Target: Protein required for attachment to host cells

Target sequence: MKPIKTWIVLADAQTVRVAVNDGPGKGVYGHHVEGLVPPEVTELSDAPGMTNAPNGPNRGGISNPDLKGQAVAGFATDIVAYLDRFFQDSAFQRLVLIAPPAMLGVLRQTLSAPLRDALLGDMPKDLTHLPLDDLPAHLEDMMVV

Starting minibinder sequence: QFSRAQLREIRSLRRSVRQLFRIVTGRGSRSLSRDQMRRKYRELRDEFERMERSFPGADSDARMEQILEVLDQIEEKLEEMQ

Modelled complex:
């Protein structure tokens, strides 16, 4: 019997979590995500003296829509690259994406062809704060957990 | 690829397969005898096979593949009960 591992990505513009299902009736458990830096942490992690925060609106502005959108797109790209690496190593075979509508749209646009073919379903909700014990009830319409 | 009606059929089959899976693994509130479980399994398996033949691309569709995975595990559990 060939096991089918499904990765369930819970994301928003600032957070990513990954839950794993190892087959029907197995429930979910967390995959520890390392090496993904949220946009705010990335901007804050610039080295001293290498902070080239230009004389742009983001230094004192209330809102920087171009920078926020670019940061969200960058985060989505990093998430997809992370997923691609593990998918190429056969860590999982099916993918579920759960994210608010705007983030979900960017993630879907960014998916590689292999990940797009592995996409079992998606859900336009922010569930990044959901206890994993509650996640199976949200997945009933797309998979047996 | 699948029509709305076909998607409804797939979701309905998945729900029924999940219900039987919970019964055979002891997690459901409903109880069936072994013979009832086997009859329901054959019914759902036949429905799956009909849909696989009838729906274009169903033999390579991820949703259909997952239903088949569950059906195969139900069969394995039923064989363990012999």
């Amino acid at each position: 019997m060939k096991p089918i591992k499904t990765w369930i990505v819970l994301a928003d513009a600032q957070t990513v979590r990954v839950a794993v299902n190892d087959g029907p009736g197995k429930g979910v458990y967390g995959h520890h995500v390392e090496g993904l830096v949220p946009p705010e942490v990335t901007e804050l992690s610039d080295a001293p003296g290498m902070t080239n925060a230009p004389n742009g609106p983001n230094r004192g502005g209330i809102s920087n829509p171009d920078l926020k959108g670019q940061a969200v797109a960058g985060f989505a790209t990093d998430i997809v690259a992370y997923l691609d690496r593990f998918f190429q190593d056969s860590a999982f075979q099916r993918l579920v994406l759960i994210a608010p509508p705007a983030m979900l749209g960017v993630l879907r646009q960014t998916l590689s062809a292999p990940l797009r073919d592995a996409l079992l379903g998606d859900m336009p909700k922010d569930l990044t704060h959901l206890p994993l014990d509650d996640l199976p009830a949200h997945l009933e319409d797309m998979m047996v957990v | 690829q699948f029509s709305r009606a076909q998607l409804r059929e797939i979701r309905s089959l998945r729900r029924s397969v999940r219900q039987l899976f919970r019964i055979v693994t002891g997690r459901g509130s409903r109880s069936l005898s072994r013979d009832q479980m086997r009859r329901k399994y054959r019914e759902l398996r036949d429905e799956f096979e009909r849909m696989e033949r009838s729906f274009p691309g169903a033999d390579s569709d991820a949703r259909m593949e997952q239903i088949l995975e569950v059906l195969d595990q139900i069969e394995e559990k039923l064989e363990e009960m012999q």

Every structure and binding outcome described here came from computation rather than experiment.

## Design 1: position 76

The starting binder served as the parent, the best design so far. The substitution was E to D at position 76, in helix 3, where the glutamate had no consistent contact with the target. Predicted affinity stayed about the same, and the parent was retained.

D76 made no lasting contact either, so shortening it probably had little to disturb. Elsewhere, binder A62 met target L120 and binder Q66 hydrogen-bonded to the target's V144 backbone, without evident benefit.

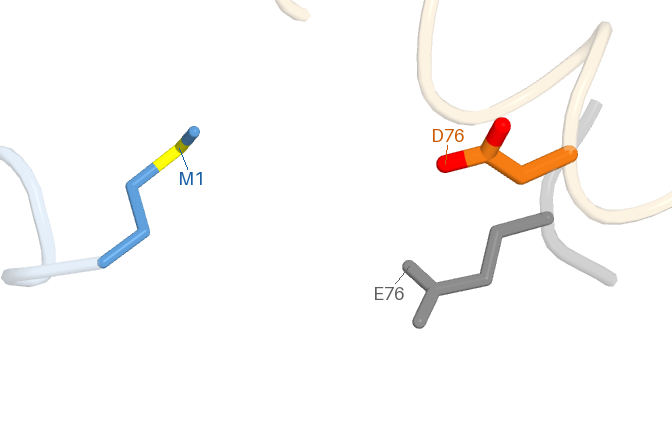
E to D at position 76 near target M1, with the old side chain gray, the new one orange and target residues blue. Only one of the repeated predictions is pictured each time, with dashes for its possible hydrogen bonds; the discussion ignores those that don't recur across predictions.

## Design 2: positions 11 and 62

This design combined R to F at position 11, in helix 1, with A to E at position 62, in helix 3. R11 had only grazed target D141, and A62 had grazed target R94 and L120. The predicted consequence for complex formation was a loss, and neither substitution was kept.

The binder could not be placed reliably on the target. A charged glutamate may have been unwelcome beside L120, but the two substitutions could not be judged separately.

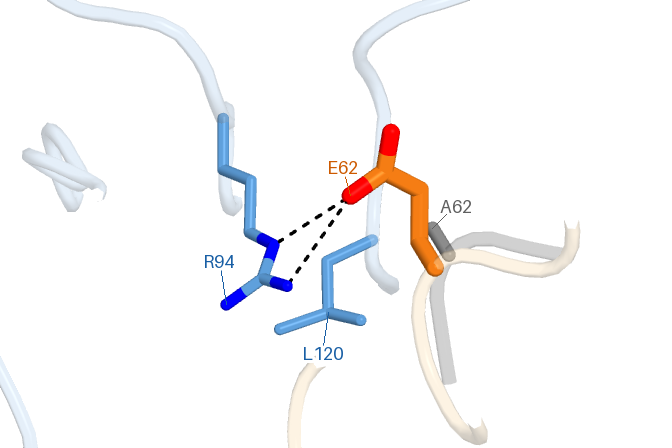
A to E at position 62, with target R94 and L120.

## Design 3: positions 65 and 69

Two acidic residues in helix 3 were shortened: E to D at position 65 and E to D at position 69. E65 had formed a salt bridge with target R94, while E69 had rested against target I4 and P24. With both made, modelled binding stayed roughly level, and the parent stood.

D65 hardly reached R94, D69 kept I4 but left P24, and binder R18 lost its salt bridge to target E140. Both aspartates preserved the negative charge, which may have mattered more than the exact contacts.

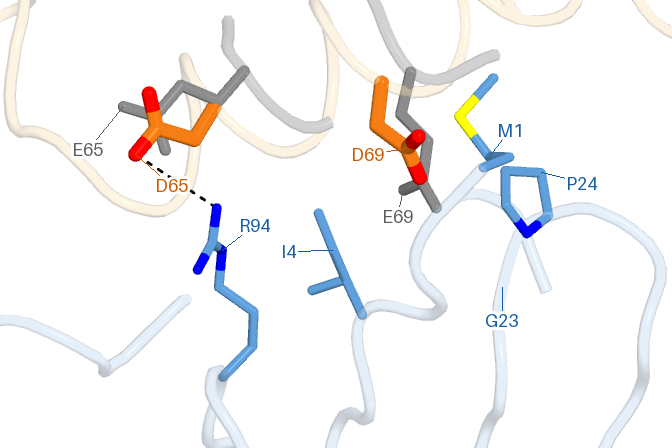
E to D at positions 65 and 69, with target I4, P24 and R94.

## Design 4: position 73

The substitution was Q to V at position 73, in helix 3, where the glutamine had lain against P24 in a target loop. The variant was expected to surpass the parent in binding, and it became the new parent.

V73 also lay against P24, and binder A62 settled onto target L120. A short, branched side chain may have suited the proline ring better than a long, flexible amide, although the contacts changed too little to establish a cause.

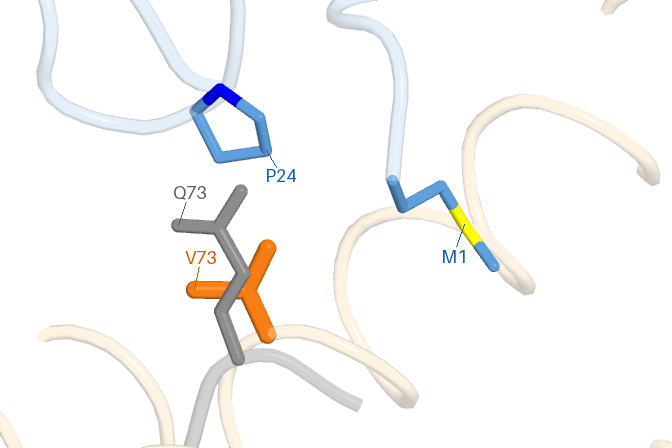
Q to V at position 73, with target M1 and P24.

## Design 5: positions 60 and 62

S to R at position 60 was paired with A to V at position 62. S60, in a loop, had no regular target partner, while A62 had touched target L120. When both were introduced, the complex was predicted to be much tighter, and both were carried forward.

V62 reached target R94 and A118 as well as L120, and binder R18 gained a salt bridge to target D141. R60 stayed free of persistent contacts. Valine plausibly filled space that alanine had left empty, but neither substitution was tested alone, so the gain belonged to the pair.

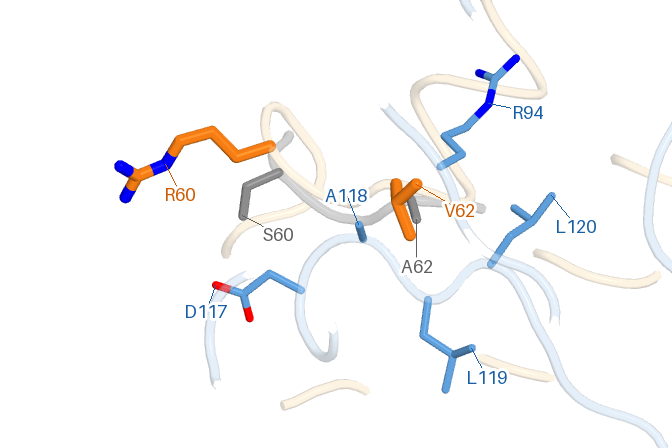
S to R at position 60 and A to V at position 62, with target R94, A118 and L120.

## Design 6: position 73

The substitution was V to T at position 73, where the valine had rested on target P24. The prediction suggested little or no effect on affinity, so valine stayed.

T73 only brushed P24. Threonine has nearly the shape of valine, with a hydroxyl replacing a methyl group, which suggested that compact shape counted for more here than a fully nonpolar surface.

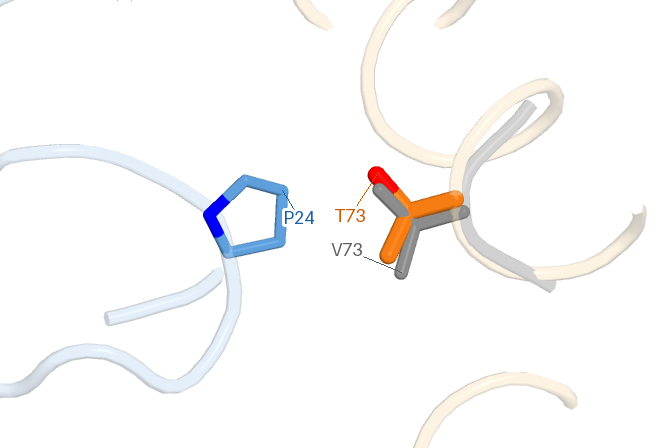
V to T at position 73, with target P24.

## Design 7: position 27

The substitution was R to S at position 27, in a binder loop. The arginine had lain against target G25 and hydrogen-bonded to its backbone. Predicted affinity was essentially unchanged, and the parent was kept.

S27 had no stable contact with the target, and binder R18 lost its salt bridge to target D141. Neither interaction appeared essential, perhaps because water competes well for exposed polar groups.

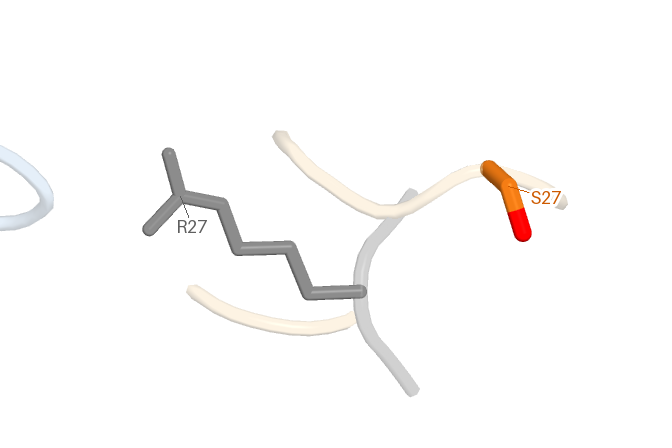
R to S at position 27, with the old binder laid onto the new pose and no target residue close enough to be drawn.

## Design 8: position 69

The substitution was E to Q at position 69. In this parent, the glutamate touched target I4 and P24 and also formed a salt bridge with R94, on a target strand. The computed effect on complex formation was a large loss, and the design was set aside.

Q69 kept only its contact with I4, and the bridge from binder R18 to target D141 disappeared. Because glutamine is about the size of glutamate but neutral, the missing charge was the likeliest cause.

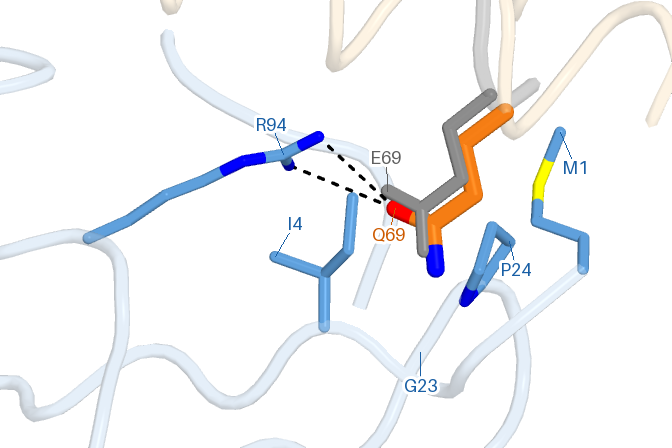
E to Q at position 69, with target I4, P24 and R94.

## Design 9: position 62

The substitution was V to P at position 62, where the valine had nestled against target R94, A118 and L120. With this change, predicted binding went down, so valine remained.

P62 kept those neighbors and added target L119, while binder R18 lost its bridge to target D141. The contacts did not readily explain the decline. Proline restricts the backbone and lacks an amide hydrogen, so it may have altered the local geometry of helix 3.

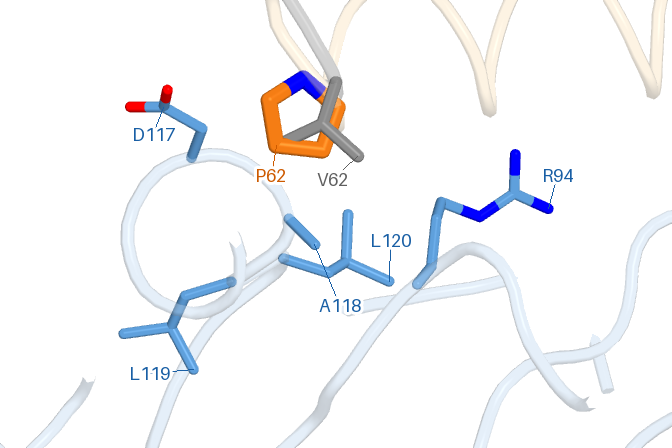
V to P at position 62, with target R94, A118, L119 and L120.

## Design 10: position 66

The substitution was Q to N at position 66, in helix 3, where the glutamine had contacted target R94, L120 and M143. The variant was expected to roughly equal the parent in binding, and it was not adopted.

N66 still met R94 and L120 but fell short of M143. The shorter amide apparently covered enough of this surface.

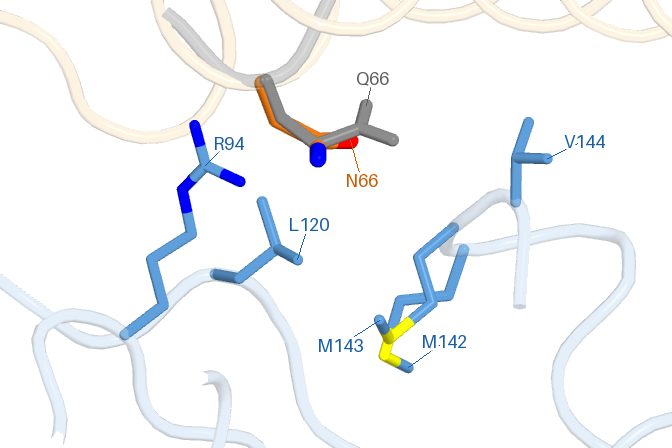
Q to N at position 66, with target R94, L120 and M143.

## Design 11: position 69

The substitution was E to K at position 69, replacing the glutamate that touched target I4 and P24 and paired with target R94. With lysine introduced, the modelled complex was much weaker, and the parent was retained.

No dependable binding arrangement emerged. Reversing the charge removed the possibility of that salt bridge and probably added repulsion from R94.

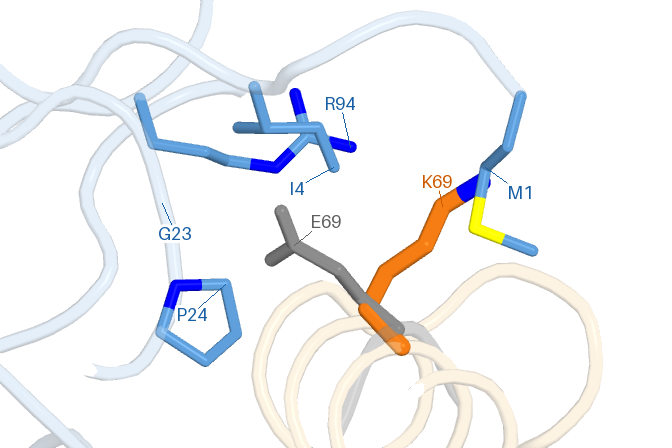
E to K at position 69, with target I4, P24 and R94.

## Design 12: position 69

The substitution was E to L at position 69. The glutamate's partners had again been target I4, P24 and R94. The prediction flagged a loss of affinity, and leucine was not kept.

L69 lay against both I4 and P24, and binder E65 took up a salt bridge with R94. In helix 1, however, R14 lost contact with target M142, and R18 lost both its packing against target E140 and its bridge to D141. Nonpolar contact seemed unable to replace an acid at this position, even with E65 stepping in.

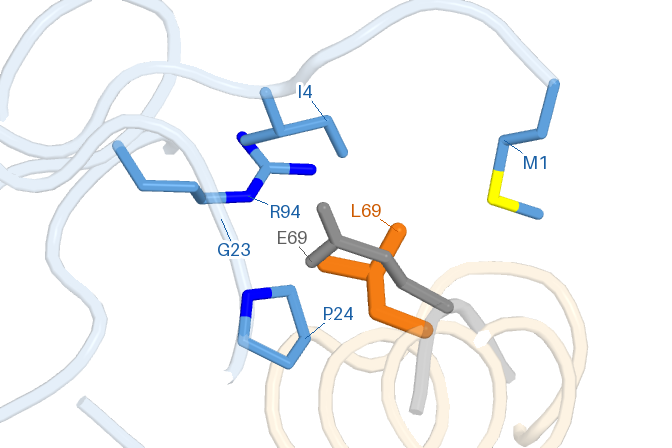
E to L at position 69, with target I4, P24 and R94.

## Design 13: position 62

The substitution was V to Y at position 62, where the valine had sat among target R94, A118 and L120. Predicted affinity fell sharply, and the parent stood.

The tyrosine variant could not be positioned on the target with any certainty. Its large, rigid ring was probably too bulky for a space that had accommodated alanine and valine.

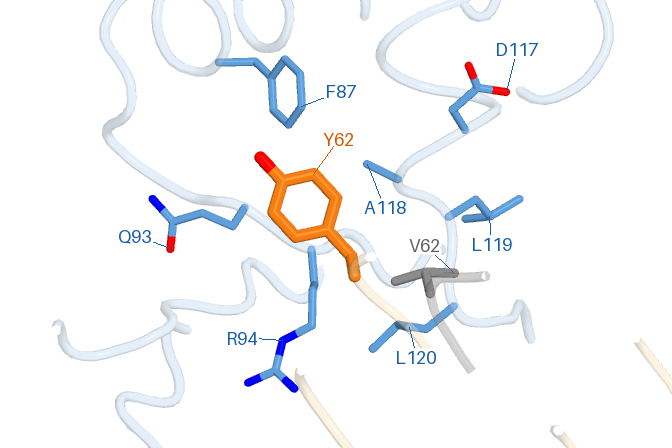
V to Y at position 62, with target F87, R94, A118 and L120.

## Design 14: position 27

The substitution was R to K at position 27, where the arginine had touched target G25 and hydrogen-bonded to its backbone. The computed consequence for complex formation was no clear difference, so arginine stayed.

K27 kept the positive charge but only skimmed G25. Together with the serine variant, this suggested that the loop's hold on G25 contributed little.

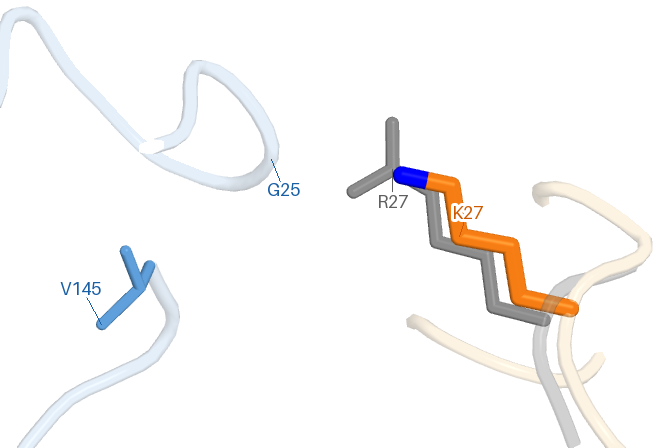
R to K at position 27, with target G25 and V145.

## Design 15: position 14

The substitution was R to F at position 14, in helix 1. The arginine had hydrogen-bonded to the backbone of target D141 and leaned on target M142. With phenylalanine in place, predicted binding went up, and this design became the parent.

F14 spread across target D141, M142, M143 and V144, and binder Q66 gained a hydrogen bond to the M142 backbone. This C-terminal stretch of the target is largely nonpolar, so covering it with an aromatic ring was probably worth more than the arginine's hydrogen bond.

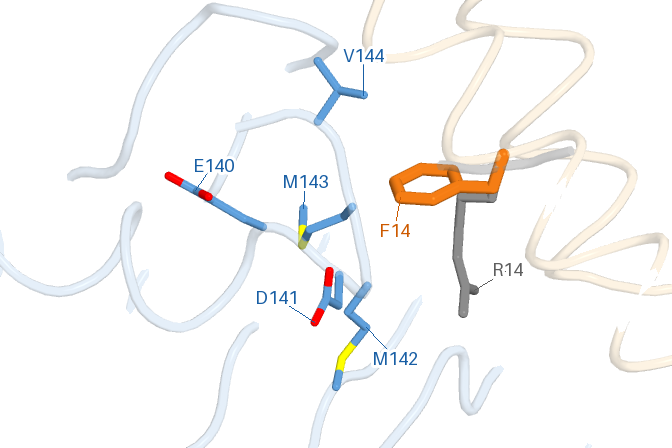
R to F at position 14, with target D141, M142, M143 and V144.

## Design 16: position 69

The substitution was E to Y at position 69. In the new parent, the glutamate still touched target I4 and P24 and bridged to R94. The variant was expected to fall short of the parent in binding, and it was dropped.

Y69 contacted target M1, I4, G23 and P24 and hydrogen-bonded to the I4 backbone. Binder D72 and V73 also reached M1, and binder E65 paired with R94. However, binder Q66 lost target R94 and M143, along with its hydrogen bond to M142. The added contacts around the target's N-terminus apparently did not repay these losses and the missing charge.

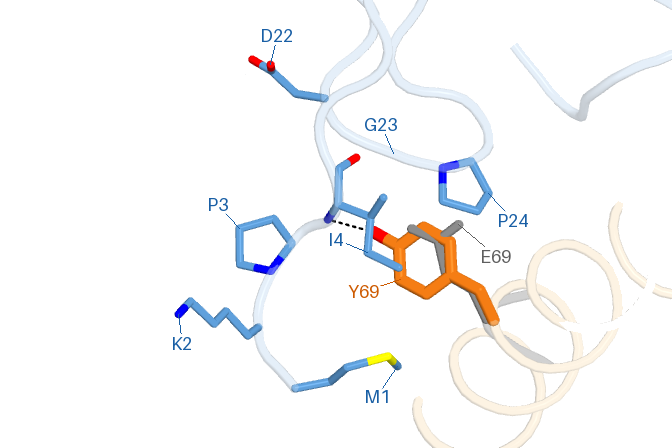
E to Y at position 69, with target M1, I4, G23 and P24.

## Design 17: position 69

The substitution was E to M at position 69, removing the acid that had met target I4, P24 and R94. The complex was predicted to be weaker, so glutamate remained.

M69 preserved the contacts with I4 and P24, and binder E65 again bridged to R94. Binder Q66 lost the same interactions as in the tyrosine variant. Even a flexible, unbranched side chain seemed a poor replacement when it lacked the negative charge.

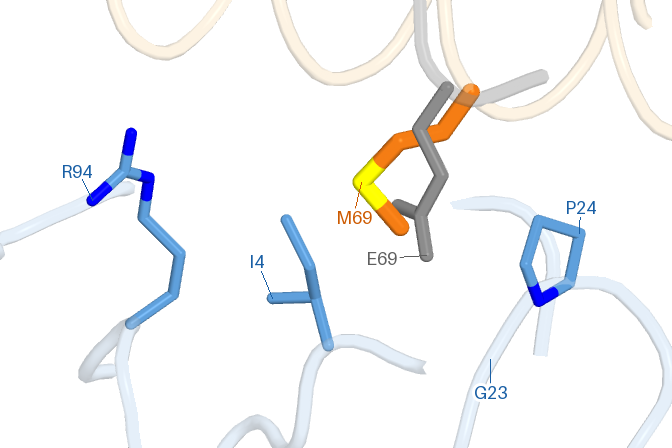
E to M at position 69, with target I4, P24 and R94.

## Design 18: positions 22 and 69

This design combined R to I at position 22, in helix 1, with E to Q at position 69. R22 had formed a salt bridge with target E140, and E69 had bridged to target R94 while touching I4 and P24. The prediction pointed to a loss of affinity, and neither substitution was carried forward.

I22 made no sustained target contact. Q69 kept I4 and P24 and hydrogen-bonded to R94, though a neutral amide could not supply a charge pair. The decline agreed with the earlier glutamine variant, but the share due to position 22 could not be separated.

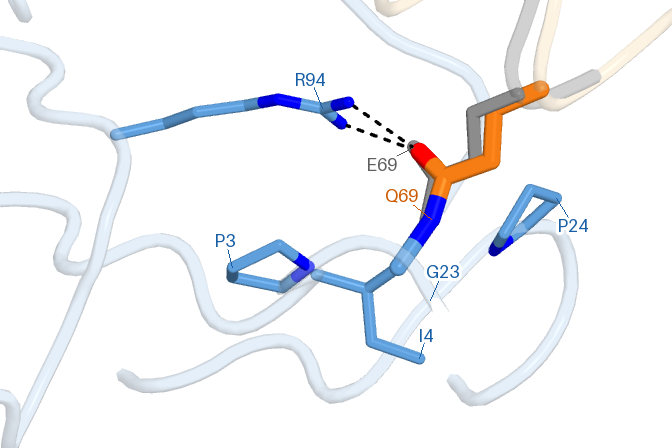
E to Q at position 69, with target I4, P24 and R94.

## What the predictions favored

Design 15 was the best overall, with a confidently modelled interface and far better predicted binding than the starting binder. It carried R to F at position 14, S to R at position 60, A to V at position 62 and Q to V at position 73.

Final sequence: QFSRAQLREIRSLFRSVRQLFRIVTGRGSRSLSRDQMRRKYRELRDEFERMERSFPGADRDVRMEQILEVLDVIEEKLEEMQ

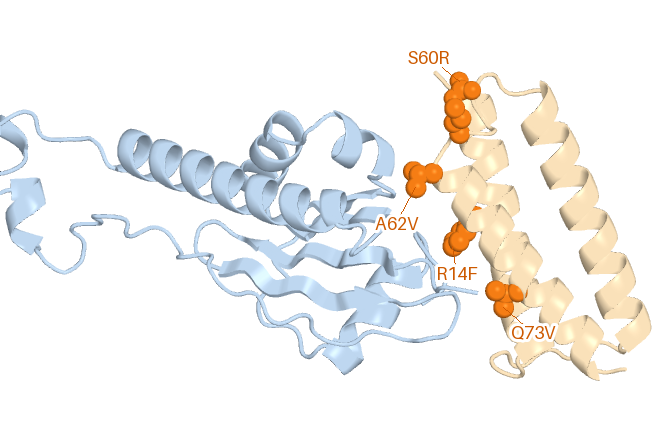
The whole final complex, with the target pale blue, the binder pale orange and the side chains that differ from the start as orange spheres.

Helices 1 and 3 carried most of the interface. In helix 1, the predictions favored an aromatic ring at position 14 over the target's D141 to V144 stretch. Binder R18 and R22 paired with target D141 and E140, while binder F21 and V70 lay against target P24 and V144, and binder R63 against target L120. None of these supporting residues was changed alone, so their individual importance remained open.

In helix 3, the predictions favored an acid at position 69, near target R94, and a small nonpolar residue at position 62, against target A118 and L120. Valine filled the latter role, though its gain came together with R60. Position 73 suited a compact, branched residue beside target P24, either valine or threonine. Position 66 accepted either amide, and positions 27 and 76 tolerated the substitutions tried.

The predictions argued against proline or a bulky ring at position 62 and, most consistently, against removing or reversing the negative charge at position 69, even when the replacement touched more of the target.